# Side-chain swaps in a minibinder against phenylpyruvate C-methyltransferase

The target is phenylpyruvate C-methyltransferase from Gammaproteobacteria.

Target sequence: MNKQDNLDVAFSGNIISKAVMLAEHMNLFDHFDKNGRIVESELREHYKKKLSYVDAVITSLKDGGILTVVDGICQLQISVEEIKKKLPIFKLWLYAYRDLLSKQEEIFDGNYNVLPYDGASVAKYSAEIGGYFIDKHMENIFSQLDISGTLCDMGCGAGLRLINICRQFGFNGIGMDINANAIELANKNLRETYSGASEIKFKQQDVTIINEINPSVEAILFTFFTHHIEPNERLEKLFNDYRNLFPNLKFIILFDTVTNEKGNSINNIFARGFDYIHRLQGLVPRTRADYMEIFERSCLNVIEEIVLEVDNSYVWLCKVN

Starting binder: MKDYSKYSQFFLYRAYVLREQGNTKNLNKLLKERGMSPEEFEEFYEENKKAMGEPLYGAPFSF

Backbone model:
Amino acid sequence: MNKQDNLDVAFSGNIISKAVMLAEHMNLFDHFDKNGRIVESELREHYKKKLSYVDAVITSLKDGGILTVVDGICQLQISVEEIKKKLPIFKLWLYAYRDLLSKQEEIFDGNYNVLPYDGASVAKYSAEIGGYFIDKHMENIFSQLDISGTLCDMGCGAGLRLINICRQFGFNGIGMDINANAIELANKNLRETYSGASEIKFKQQDVTIINEINPSVEAILFTFFTHHIEPNERLEKLFNDYRNLFPNLKFIILFDTVTNEKGNSINNIFARGFDYIHRLQGLVPRTRADYMEIFERSCLNVIEEIVLEVDNSYVWLCKVN
Amino acid sequence: MKDYSKYSQFFLYRAYVLREQGNTKNLNKLLKERGMSPEEFEEFYEENKKAMGEPLYGAPFSF
């Protein structure tokens, strides 16, 4: 492919991505049967007063090779299951951050104070990604923890991850998040979904300025959070502060995404969004080597590393020395 | 409109929360640590407090 073709591919990919997201908004993929098929006239009947939008979407999906129409039958070329697994990645980076992306020139020019994004959409679509790609590793990681005390989730969001872990493994739990609305939702989720014997608490807290000593905390969880703690020395100091705050701390479990110095392949859509969006936010993502160095300097022994299906993403189970 | 792009969004949101809580001690400590004067932060806060106060602003990843 010559250099001009690469520009055309980039433009076409942009348009097709919008069509994919509009198709999801229209629930278009839900009309297809288990084999990825629907009769075209039947599909159009679902949308009879909005046919121009159906035509726009179908044309773009055909151009992208996502579906074919042969003898009046629409056939998806990618299973509905696979589409549904990838859609949250599209919606996270392209939809939830749509306002940030629309303002990238102003960001570059310094004409912007607050970087806009749709926080509710960030929470929703990151949770869906977690459901497909992250939750399956929780049993492996947490079944290894020989603790009887408290698991502390740093940046707990709406709390569902901590609740599920505590329910499954019997740990006591503390979830901390700086966002008051996230904590309100976490408490609602706790009341509505949790009936276990273990105690779970949520509190609004900037996790970088905790001042309460808590000997019950034996493990700390970070889920896609530590890339906000910069530079590397500040994260190292935070881990050291936690040793003093949590004298019985045995484990730190860290999920995060790294930047790849060799670049990203076209198939690494999560990594491409992560790298571009965070750099627009003024953040320089860490490499895997950066994290290994931080762990070594923090006296954390990595006893397990799992390469996640989410591009350039890892979980590290660290034993505190 | 001033350029705050040299400060991370996470830092600015942390400072906003401390300001809303009236936690002057930790706010001043955070600002000093990050090289932002109280005067510069107060200008940022007055310009942006409505946007940062929206219920869904700063919602964390929920992976």

Every structure and binding effect described here is predicted by computation, not measured.

## 1. Position 56

Is phenylalanine in place of the binder's Leu56 harmful or helpful to the complex? This loop leucine rests against the target's Ala120.

Result: Helpful, by prediction, and this variant becomes the baseline. Phe56 keeps that contact and adds the target's Gly119 and Leu185, so the larger ring probably buries more nonpolar surface.

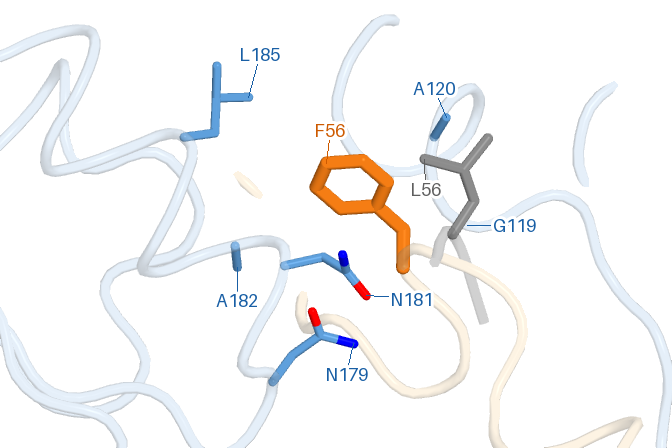
Phenylalanine (orange) in place of Leu56 (gray), with target residues including Gly119, Ala120 and Leu185 in blue. Throughout, dashed lines are the polar contacts of just the one model drawn; the text goes by what most predictions agree on, which may be fewer bonds.

## 2. Positions 57, 60 and 63

Which way does binding move with phenylalanine in place of Tyr57, alanine in place of Pro60 and valine in place of Phe63? On the target, Tyr57 contacts Val114 and Asn179, Pro60 meets Gly155 and Asp177, and Phe63 reaches Ser126, Ile129, Arg161, Phe224 and Phe270.

Result: Sharply upward in the prediction, giving a new baseline. The pose shifts, bringing Phe57 and Ala60 against the target's Tyr117. Val63 meets the target's Trp93, and its backbone hydrogen-bonds to Phe224, His227, His228 and His278. A slimmer tail may seat better, though no single swap can claim the credit.

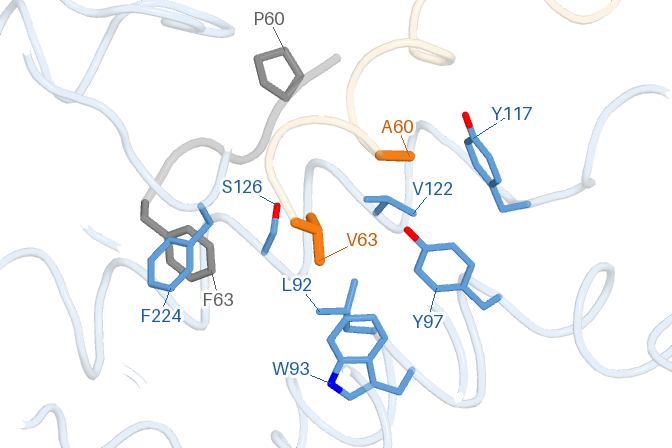
Valine at 63 and alanine at 60 near the target's Trp93, Tyr117 and Phe224, with the old binder overlaid on the new pose.

## 3. Positions 61 and 63

Does valine in place of Phe61, with tyrosine in place of Val63, sacrifice binding strength? Phe61 leans on the target's His228, while Val63 anchors the tail through its backbone.

Result: Yes, much predicted strength is lost. The pose shifts and Val61 only grazes the target. Tyr63 contacts the target's Ser126 and Phe224 but lacks the anchoring hydrogen bonds, a plausible cost.

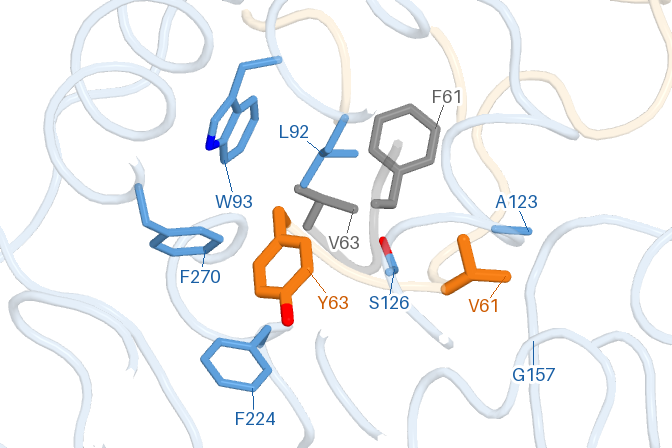
Tyrosine at 63 and valine at 61 near the target's Trp93, Ser126 and Phe224.

## 4. Positions 48 and 58

Does glutamine in place of Asn48, with valine in place of Gly58, hurt or help? Asn48 lies against the target's Asn113 and Val114, and Gly58 brushes its Asn179.

Result: It hurts predicted binding badly. No reliable pose emerges, so contacts cannot explain why.

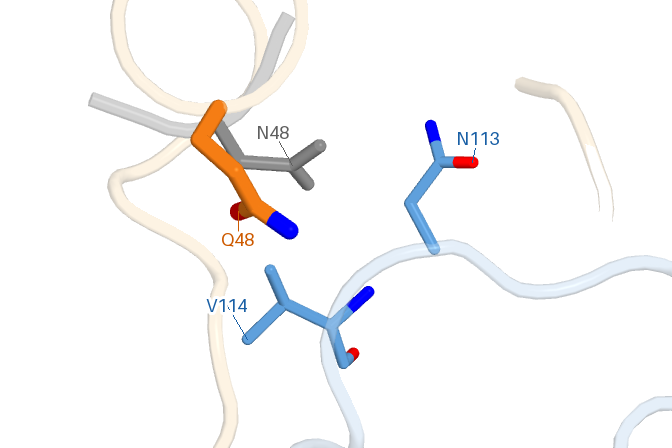
Glutamine at 48 beside the target's Asn113 and Val114, with the variant overlaid on the earlier pose.

## 5. Positions 23 and 62

Does aspartate in place of Asn23, with asparagine in place of Ser62, damage binding? Asn23 has no lasting target contact, and Ser62 only skims the target's Gly155, Thr223, Phe224 and His228.

Result: It doesn't; predicted binding improves, and both swaps join the baseline. Asn62 settles against the target's Gly155 and hydrogen-bonds to Asp177. Its longer polar side chain is the likelier contributor, since Asp23 still makes no consistent contact, but neither swap is tested alone.

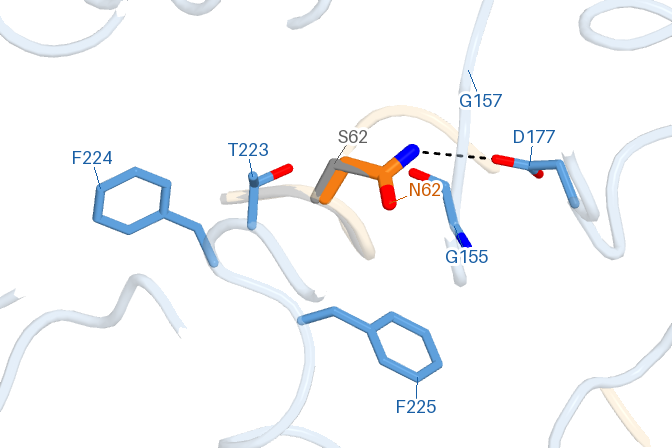
Asparagine in place of Ser62 near the target's Gly155 and Asp177.

## 6. Positions 33 and 48

What does glutamine in place of Glu33, with isoleucine in place of Asn48, do to binding? Glu33 grazes the target's Arg234, and Asn48 adjoins its Asn113 and Val114.

Result: It greatly weakens predicted binding, again leaving no trustworthy pose. Both variants that replace Asn48 end this way, which casts suspicion on that change, though each carries another swap.

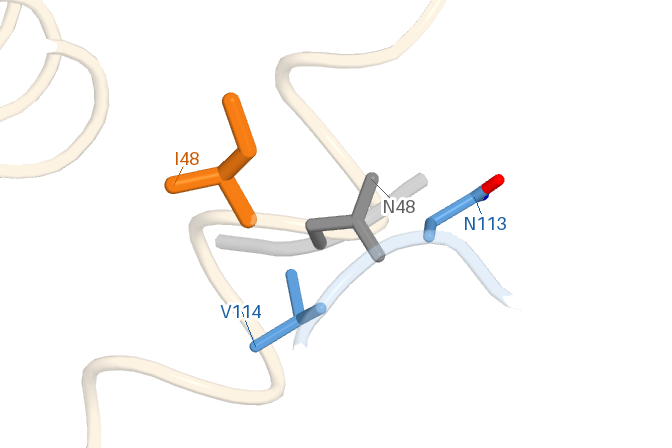
Isoleucine at 48 beside the target's Asn113 and Val114, with the variant overlaid on the earlier pose.

## 7. Position 13

Is leucine in place of Tyr13 harmful or helpful? This first-helix tyrosine lies against the target's Ile178 and hydrogen-bonds to Asn179.

Result: Very harmful, by prediction. Leu13 still meets Ile178 but has no hydroxyl to offer Asn179, and the binder's Pro55 loses its backbone bonds to the target too. Nonpolar contact alone seems insufficient here.

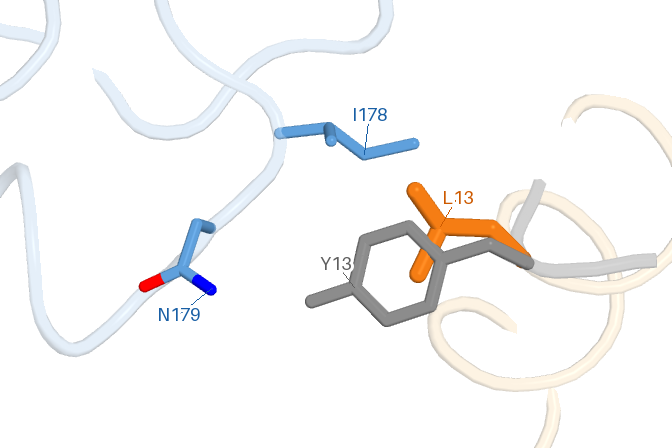
Leucine in place of Tyr13 beside the target's Ile178 and Asn179.

## 8. Positions 55 and 61

Which way does binding move with leucine in place of Pro55 and tryptophan in place of Phe61? Pro55's backbone hydrogen-bonds to the target's Asn179 and Asn181, and Phe61 contacts its His228.

Result: Steeply downward in the prediction. Leu55 keeps those bonds, while Trp61 moves to a patch around the target's Ile129, Ile134 and Phe224. The binder's Arg34 loses its salt bridge to the target's Glu230, so fitting the bigger ring may disturb the wider interface.

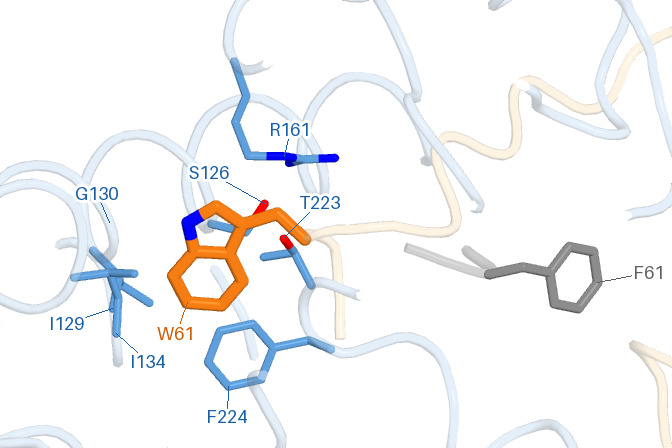
Tryptophan at 61 near the target's Ile129, Ile134 and Phe224, with the old binder overlaid on the new pose.

## 9. Positions 10 and 61

Does tyrosine in place of both Phe10 and Phe61 sacrifice strength? Both rings touch the target's His228, and Phe10 also meets its Phe225.

Result: Yes, predicted strength falls greatly. Tyr10 keeps the same neighbors, while Tyr61 relocates and hydrogen-bonds to the target's Tyr97 and His278. The binder's Met1, Asp3 and Pro55 lose contacts, which may outweigh the new bonds.

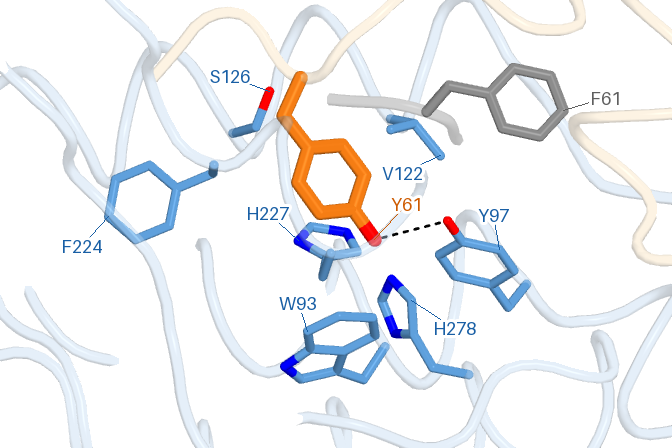
Tyrosine at 61 near the target's Trp93, Tyr97 and His278, with the old binder overlaid on the new pose.

## 10. Positions 13, 18 and 47

Do isoleucine in place of Tyr13, lysine in place of Leu18 and alanine in place of Glu47 hurt or help? Tyr13 and Glu47 hydrogen-bond to the target's Asn179 and Asn113, respectively, and Leu18 brushes its Ile209.

Result: They hurt predicted binding severely. Both hydrogen bonds vanish, and Lys18's new salt bridge to the target's Asp206 apparently cannot compensate.

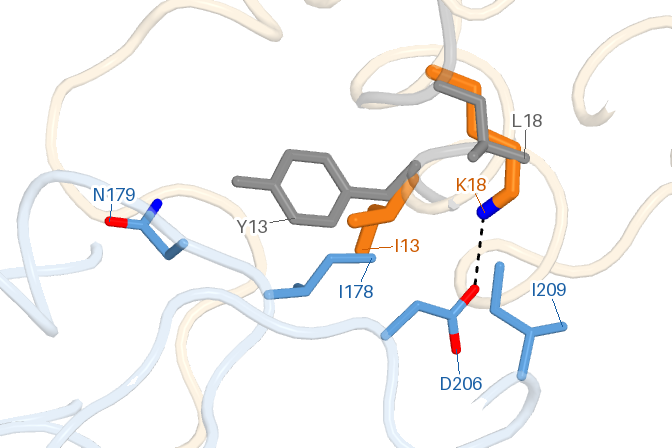
Isoleucine at 13 and lysine at 18 near the target's Ile178, Asn179 and Asp206.

## 11. Positions 55 and 61

Does glutamate in place of Pro55, with leucine in place of Phe61, damage binding? Pro55 bonds to the target's Asn179 and Asn181, and Phe61 sits against its His228.

Result: It does; predicted binding suffers heavily. Glu55 loses the backbone bonds, and Leu61 moves toward the target's Leu92, Trp93 and Phe274. Either could matter, although every replacement for Phe61 so far has left His228.

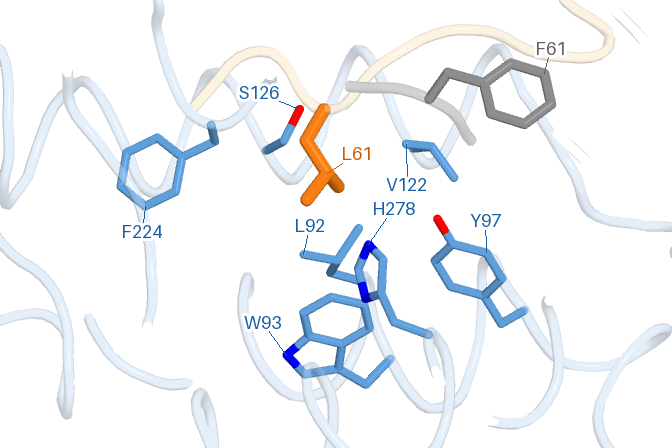
Leucine at 61 near the target's Leu92 and Trp93, with the old binder overlaid on the new pose.

## 12. Positions 44 and 56

What does tryptophan in place of Phe44, with alanine in place of Phe56, do to binding? Phe44 covers the target's Val114, and Phe56 spans its Gly119, Ala120 and Leu185.

Result: It weakens predicted binding. Trp44 leaves Val114 and Ala56 falls short of Leu185. Both changes probably cost nonpolar packing, consistent with the first variant's preference for a ring at 56.

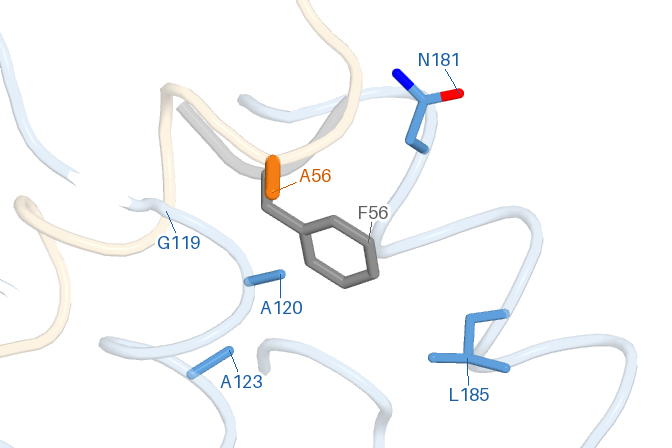
Alanine in place of Phe56 near the target's Gly119, Ala120 and Leu185.

## 13. Positions 8, 34 and 47

Are methionine in place of Ser8, lysine in place of Arg34 and asparagine in place of Glu47 harmful or helpful? Ser8 skims the target's Glu230, Arg34 forms a salt bridge with it, and Glu47 hydrogen-bonds to the target's Asn113.

Result: Very harmful, by prediction. Met8 gains contact with the target's Glu230, Gly282 and Leu283, but the salt bridge and hydrogen bond disappear. Lys34 remains near the target's Arg234, probably leaving repulsion with nothing to offset it.

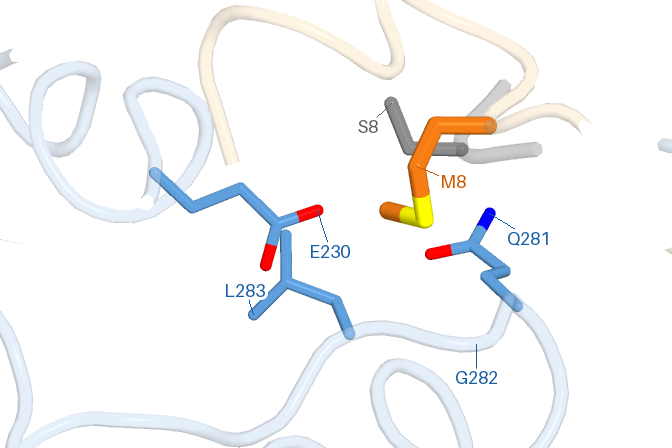
Methionine in place of Ser8 near the target's Glu230, Gly282 and Leu283.

## 14. Positions 4, 51 and 59

Which way does binding move with threonine in place of Tyr4, tyrosine in place of Ala51 and leucine in place of Ala59? On the target, Tyr4 meets Asn113, Ala51 meets Val114, and Ala59 nestles against Val122 and Ala123.

Result: Sharply downward in the prediction. Tyr51 keeps Val114, but Thr4 and Leu59 make only glancing contacts. Leucine may be too big for alanine's niche, though the swaps cannot be separated.

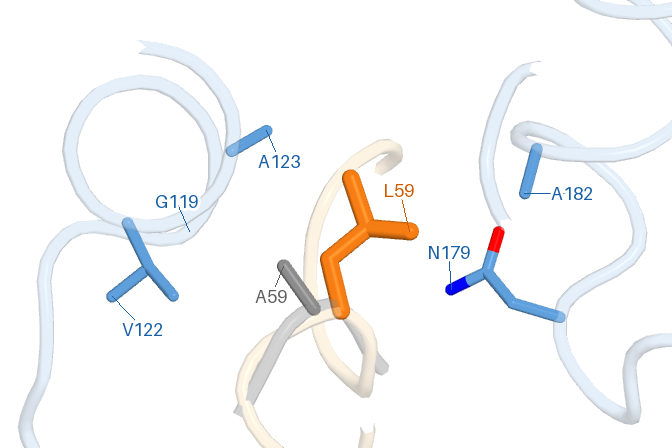
Leucine in place of Ala59 near the target's Val122 and Ala123.

## 15. Position 33

Does phenylalanine in place of Glu33 sacrifice strength? The glutamate lightly touches the target's Arg234.

Result: Yes, predicted strength drops. Phe33 lies against Arg234, but the binder's Arg34 loses its salt bridge to the target's Glu230. The acid may help by tempering the positive charge of the two nearby arginines.

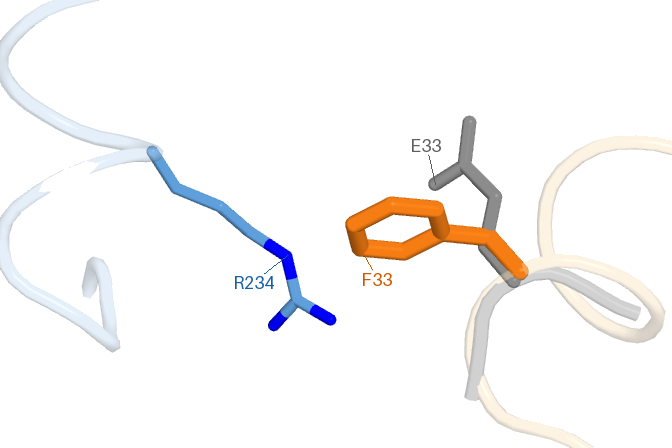
Phenylalanine in place of Glu33 beside the target's Arg234.

## 16. Positions 14 and 18

Does glutamine in place of Arg14, with alanine in place of Leu18, hurt or help? Arg14 contacts the target's Ile178, forms a salt bridge with Asp206 and hydrogen-bonds to Thr208. Leu18 grazes the target's Ile209.

Result: It helps predicted binding, and both swaps enter the baseline. Gln14 retains Ile178 and hydrogen-bonds to Asp206 and Thr208, while Ala18 has no lasting contact. A neutral amide seems adequate here, though either swap could supply the gain.

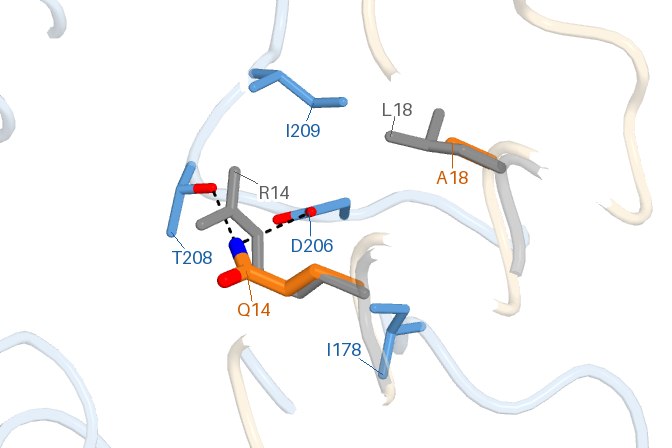
Glutamine at 14 and alanine at 18 near the target's Asp206, Thr208 and Ile209.

## 17. Position 13

Does valine in place of Tyr13 damage binding? The tyrosine still links the target's Ile178 and Asn179.

Result: It does; predicted binding suffers greatly. Val13 keeps Ile178, but the Asn179 hydrogen bond goes and the pose shifts. As with leucine and isoleucine, tyrosine's reach and hydroxyl are probably missed.

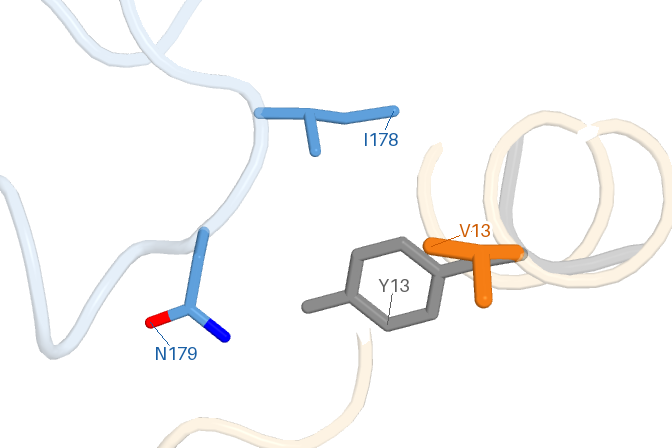
Valine in place of Tyr13 beside the target's Ile178 and Asn179.

## What this target wants

Variant 16 is the best overall, predicted to bind far better than the start. It carries Gln14, Ala18, Asp23, Phe56, Phe57, Ala60, Asn62 and Val63.

Final binder: MKDYSKYSQFFLYQAYVAREQGDTKNLNKLLKERGMSPEEFEEFYEENKKAMGEPFFGAAFNV

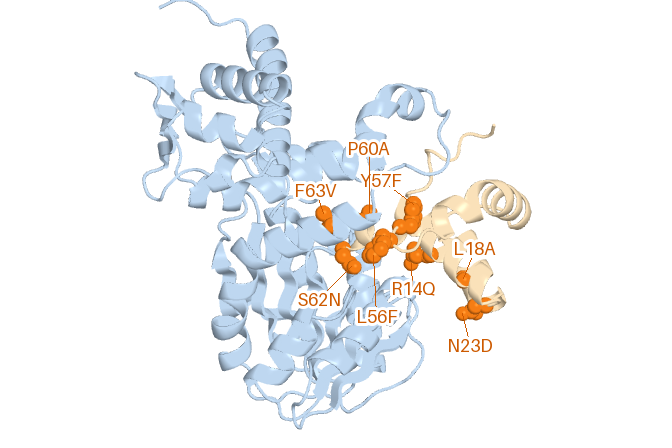
The final complex, with the target pale blue, the binder pale orange and the changed side chains as orange spheres.

The predictions favor tyrosine at binder position 13, bonding to the target's Asn179, and phenylalanine at 56, reaching its Leu185. The best design also sets amides at 14 and 62 against the target's Asp206 and Asp177, and keeps Glu33 beside Arg34, which pairs with the target's Glu230.

Evidence from combined swaps favors phenylalanine at binder positions 10, 44, 57 and 61, asparagine at 48 and proline at 55. It also favors small side chains at 59, 60 and 63, where the tail's backbone bonds to the target around Phe224 and His228.

The predictions argue against aliphatic residues at 13, a ring at 33 and, less certainly, replacing Asn48 or Phe61 or enlarging Val63. In these models, new contacts often fail to pay for the hydrogen bonds and salt bridges lost alongside them.